Engineer: The site on this TetR family transcriptional regulator from Actinomycetes mixes oily helical surface with charged side chains. How does a nanobody cover the first without stranding the second away from water?

The target sequence: MALLWGIDERAKRGPKPGISVDRIVFTAIGIADAEGLEAVSMRKIAGHLGVGTMSLYRHVPGKAELLDLMLDGVGSIEPEDAEHLRSQPTWRDRMRELAHSFWEHYLAHPWLLHVDQGRPVLGPNGLDSFELALSVFDGLLLTDQEKVGFITSLDSTAAGLARVHVNAKQAEARTGISDQEFWEAQSPALESAMESGRYPRIASLADDSFSALDEETFTFAMDRMLDGLEVLIEHRRKTGWTPPPAGARVFDEECREGETV

The starting nanobody: QVQLQESGGGLVQAGGSLRLSCTTSGLIFEKYALSWFRQAPGEEREFVGAILGGSSVTDYADSVKGRFTISRDNAKNTFYLQMNSLKTEDTAVYYCAAARKEPWSPDGPYDYWGQGTQVTVSS

Here is the predicted structure of the unmutated complex.
């Protein structure tokens, strides 16, 4: 926690010019992006920075802390990107920008697809990103649970489709066999099964039904999710629905002690 | 063939702002760290900042943190240096550079360099 929030008195007193937590994290993310998370080690980072490994440990105590810093580091938002999102004319346009940023994130940092983020330690970049995402719902007739659930659904959809896309590209690079070549080799067995009559819906699919399972598929799914949200919001506006009081007391002792979670 | 070209340099008064562009060709951004350097007369070339291609992850020299911002536009194959609150000490020739992410270091080596653009900050 303290390290994520820049509360490290050792860094103020000990670091030499050119070494910082930010530079260590930037270097680690670069290695992970290029070679995967398994390639990241304190020794390799020290080699890239031209310093001894002990110098890194003064700033980052270990690999677990480094991973937390890397996860928060990829969540950083450039001021111009945040302003671009805020400047979109409608909530729907802002939500599209947000969803697209999730997709871009997973493609830029494919190692994120292999990290357990079920219970992340939140740092300043993660909180800034979540705050920006929540701001897209300003003035919309949604509960807090619905806002968080919709963000989570967009993120999960982006991650799931990005994983398919990334895995297919990695399989081609590893084997030298394209997706088309792979599926063509299986075609004779599948043709026999399709002629059996057991799979009428599968048998009727067009030959190109599985092509372009990538950004176009994500955009289609995202737009359908936005269509559904828009219908809900419009219905609530027409019927005079009002949200229940906010859950600002989620950390209240009454909520913590007397409730099932 | 990879090429990098800076633009947007010029004369600006102290306290002012200036935006530099680095237009690239033959470069797949996602595979590169994209950096800005500067060199004042009689001094060594100095790291200014970098962005990991295809993302918003950045790193800056201490002398420019909070004043300078790097961004990119992957569709235009261009990355930028927004310089705010400029000081006379920021006067230099500014260079953009690119290196593959592995092996990479903020201090170098870099595979490709632009030709440079002059920034002059007057008092």

Analyst: It needs to match both shape and charge. All structures and changes in binding here are computed predictions, not measurements. Numbering runs sequentially along each chain, not by an antibody scheme.

Engineer: The starting nanobody is our template. What does S55D do in CDR2?

Analyst: It ranks worse. The binder's S55 rests against the target's H109, while the aspartate variant has no reliable pose. Added charge may be unwelcome here, but there are no new contacts to check.

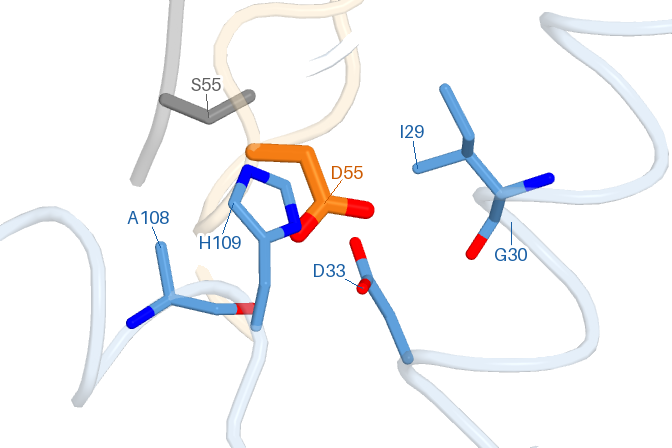
S55D laid onto the earlier pose near target D33, A108 and H109, with the old side chain gray, the new one orange and target residues blue. These views use one predicted model apiece and draw its polar contacts as dashes; the text follows the consensus of the predictions, so the two can differ.

Engineer: And S55A?

Analyst: That also ranks worse, again without a dependable pose. Alanine is small and neutral, so charge cannot explain both results. Serine's hydroxyl may matter, though its contact with target H109 doesn't show why.

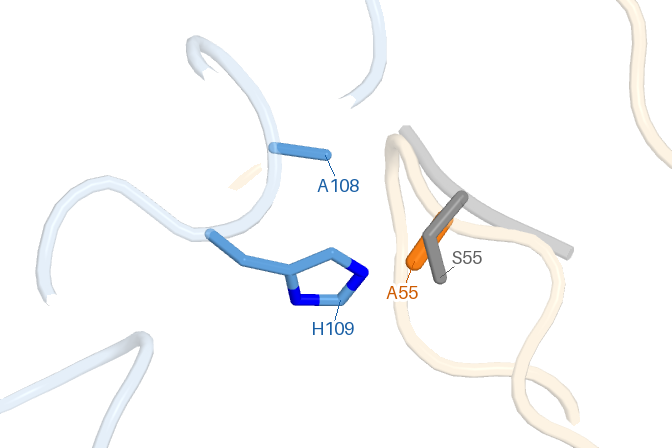
S55A beside target A108 and H109.

Engineer: What about S56R+K101M, in CDR2 and CDR3?

Analyst: The pair ranks far better and becomes the template. Binder S56 touched target E78 and hydrogen-bonded to S76 through backbone; arginine instead forms a salt bridge with target D81. Binder K101 gives up its salt bridge with target D33, and methionine settles against G30, where the lack of a side chain leaves room for a nonpolar group.

The pose shifts too. Binder A33 meets target F26, F47 meets target R23, and T58 hydrogen-bonds to target E78. Binder R19 loses its salt bridge to target E80, and W104 leaves target F26. Neither edit can take the credit alone.

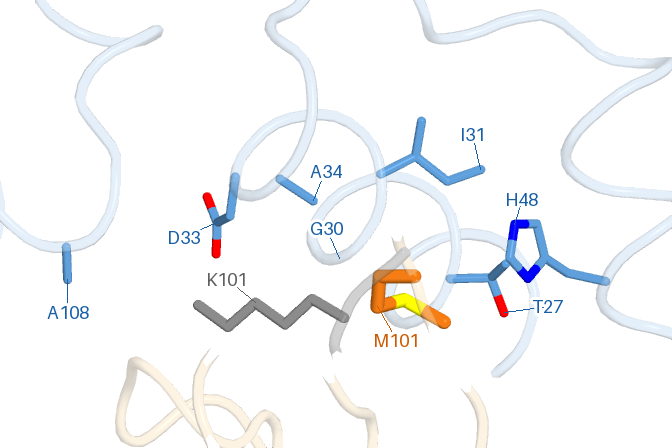
K101M among target T27, G30, D33 and A34.

Engineer: How does T58R fare in CDR2?

Analyst: Far worse. Binder T58 had that hydrogen bond to target E78, and the variant cannot be placed with confidence. Arginine might seem suited to an acidic neighbor, but its length may not fit.

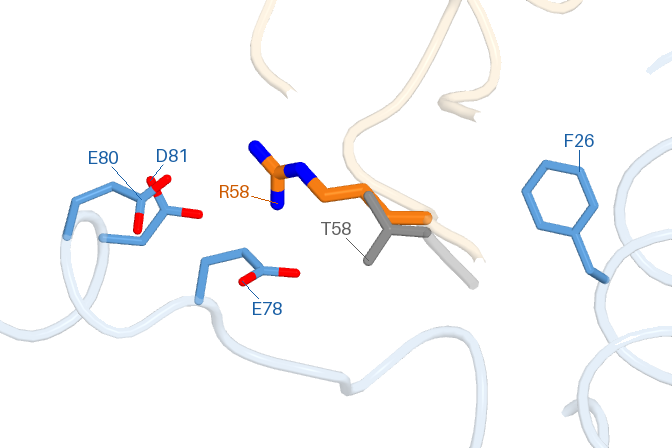
T58R near target E78, E80 and D81.

Engineer: What comes of R100S+M101F in CDR3?

Analyst: This round ranks worse. Binder position 100 only grazes target H48 with either residue. Phenylalanine at 101 spreads beyond target G30 to T27, I31 and H48, and the pose moves. Broader contact need not mean a better fit, though either edit could be responsible.

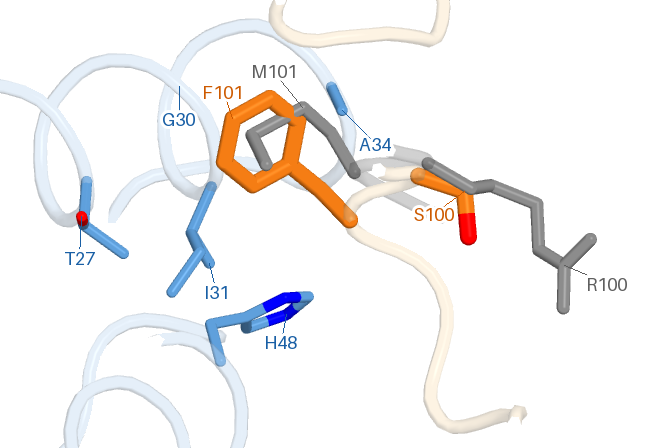
R100S+M101F with target T27, G30, I31 and H48.

Engineer: And T58I?

Analyst: It ranks far worse, with no trustworthy pose. Isoleucine branches like threonine but lacks a hydroxyl to offer target E78. Taken with arginine, this suggests the position prefers something both short and polar.

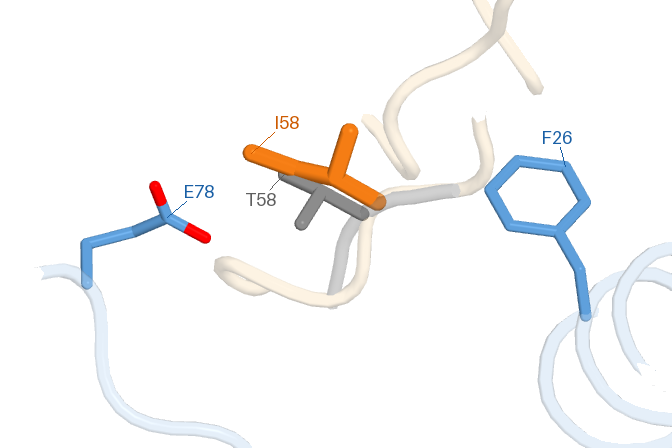
T58I near target F26 and E78.

Engineer: What happens with L52M in CDR2?

Analyst: The ranking is far worse. Binder L52 nestles against target F26, I29 and G30, whereas methionine yields no convincing arrangement. Both are hydrophobic, so leucine's branched shape probably matters.

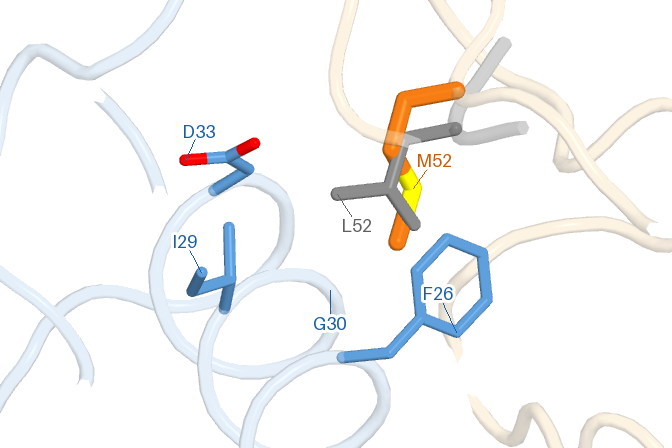
L52M facing target F26, I29 and G30.

Engineer: And an aromatic there, L52F?

Analyst: Far worse as well, and the pose is again uncertain. A rigid ring may not fit where leucine lies between target F26 and I29.

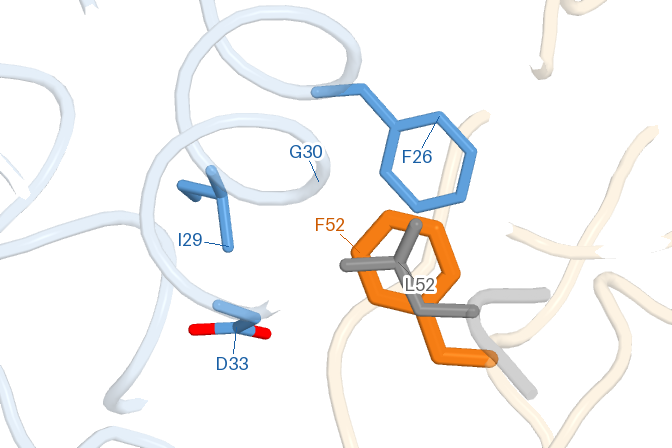
L52F alongside target F26, I29 and G30.

Engineer: What does P103Y do in CDR3?

Analyst: It ranks better, so the template takes it on. Binder P103 lay against target E35 and K44; tyrosine merely brushes H48. As the pose shifts, binder W104 returns to target F26, and E102 touches target E35 and makes a backbone hydrogen bond with H48. Binder D59 moves away from the like charge of target D22, while binder A33 loses target F26. The benefit looks indirect, perhaps because removing proline lets the loop resettle.

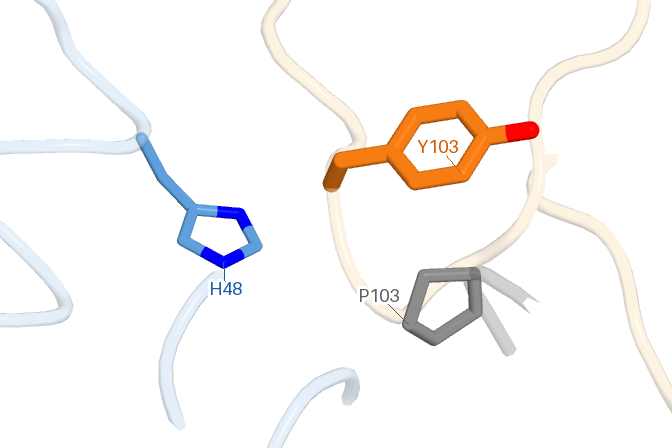
P103Y near target H48, with the old binder laid onto the new pose.

Engineer: How about D107N, further along that loop?

Analyst: It ranks about the same, and the template keeps aspartate. Neither residue makes lasting contact with the target, which may be why the charge matters little.

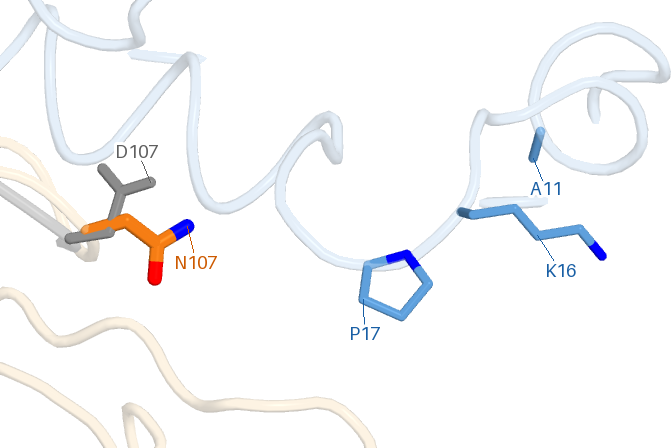
D107N with target A11, K16 and P17.

Engineer: What about A33V in the binder's CDR1?

Analyst: That ranks far better and joins the template. Alanine had no stable contact, but valine's extra methyl groups reach target F26, plausibly filling a gap beside the ring. Binder M101 and W104 also gain target T27, although E102 loses its contact with target E35 and its hydrogen bond with H48.

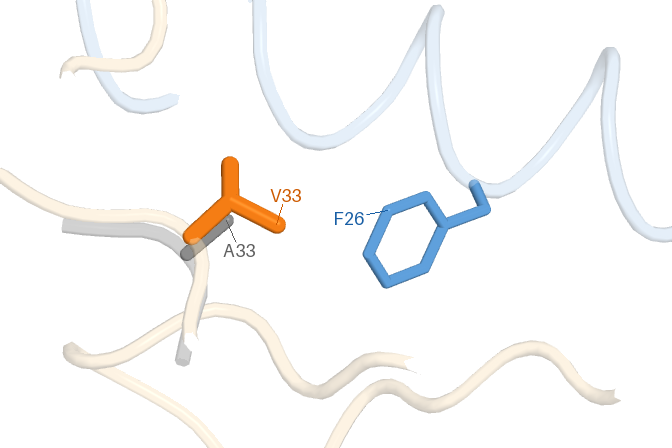
A33V beside target F26.

Engineer: How does L52Y do on this template?

Analyst: It ranks far worse. Tyrosine keeps leucine's contacts with target F26 and G30 and hydrogen-bonds to their backbone, but loses I29. Binder M101 comes off target T27 and A34, and W104 also leaves T27. The new hydrogen bonds apparently cannot make up for disturbed packing.

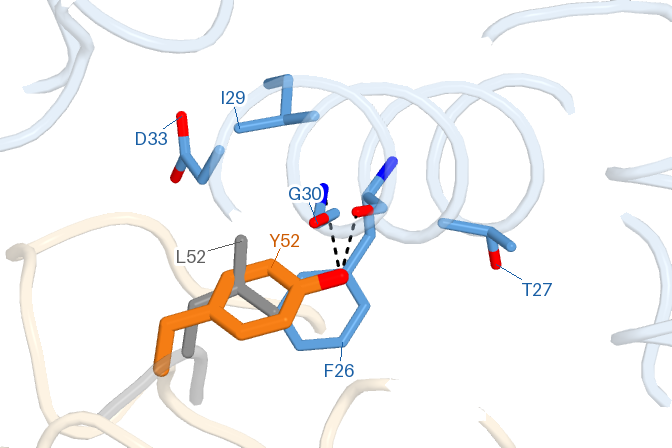
L52Y among target F26, T27, I29 and G30.

Engineer: And the smaller L52V?

Analyst: Also far worse. Valine still touches target F26 and G30 but no longer reaches I29. Across the replacements at this position, the likeliest reading is that leucine's length and shape are both needed.

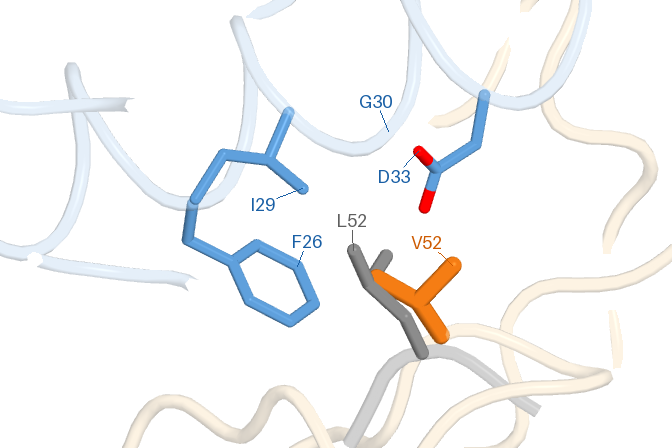
L52V next to target F26, I29 and G30.

Engineer: Where does S55D+D59N land in CDR2?

Analyst: It ranks far worse, with no reliable pose. In this template, binder S55 only skims target D33, A108 and H109, while D59 lies against target F26 and forms a salt bridge with R23. Asparagine cannot supply that charge. However, S55D alone hurt an earlier template, so D59N's share is unknown.

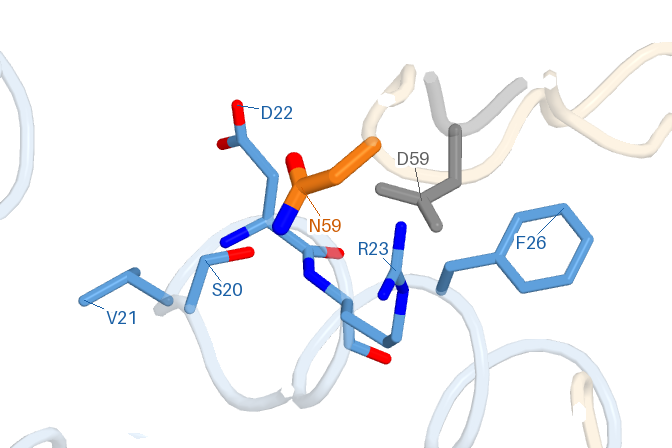
D59N laid onto the earlier pose near target D22, R23 and F26.

Engineer: What about W104L in CDR3?

Analyst: The variant ranks far worse. Binder W104 covers target F26 and T27 and makes a backbone hydrogen bond with H48; leucine instead sits against G47 and H48. In the shifted pose, binder M101 trades target A34 for I31 and a backbone hydrogen bond with H48. Binder S105 loses its bond to the target's H48 backbone, P106 leaves target R23, and D59 nears the like-charged target D22. Tryptophan's broad ring probably holds the loop in place.

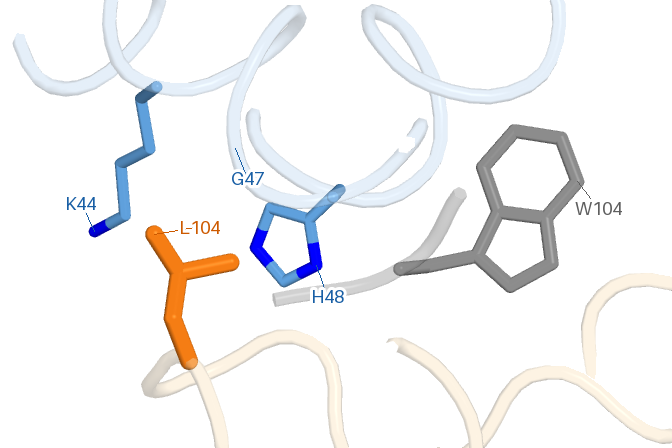
W104L near target K44, G47 and H48, with the old binder laid onto the new pose.

Engineer: Which design comes out best overall?

Analyst: The one carrying A33V+S56R+K101M+P103Y. It ranks far better than the start, with a confidently predicted interface.

Its sequence: QVQLQESGGGLVQAGGSLRLSCTTSGLIFEKYVLSWFRQAPGEEREFVGAILGGSRVTDYADSVKGRFTISRDNAKNTFYLQMNSLKTEDTAVYYCAAARMEYWSPDGPYDYWGQGTQVTVSS

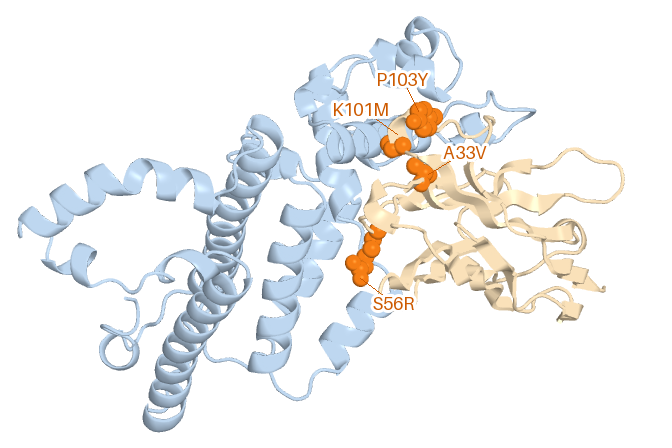
The final complex, with the target pale blue, the binder pale orange and side chains changed from the start as orange spheres.

Engineer: So what does this target want from a binder?

Analyst: The predictions favor closely fitted nonpolar side chains over the target's F26, T27, I29 and G30. On the binder, that means valine at 33, leucine at 52 and tryptophan at 104, with A50, V57 and M101 alongside. Around that core, they favor complementary charges: binder R56 with target D81, D59 with target R23, K65 with target D22, and R19 with target E80. The support for R56 and M101 comes only from their joint edit.

They also favor keeping the binder's small hydroxyl residues S55 and T58, and tyrosine over proline at 103. Avoid reshaping binder L52, shrinking W104, or accepting extra contacts that cost the fit on this helix.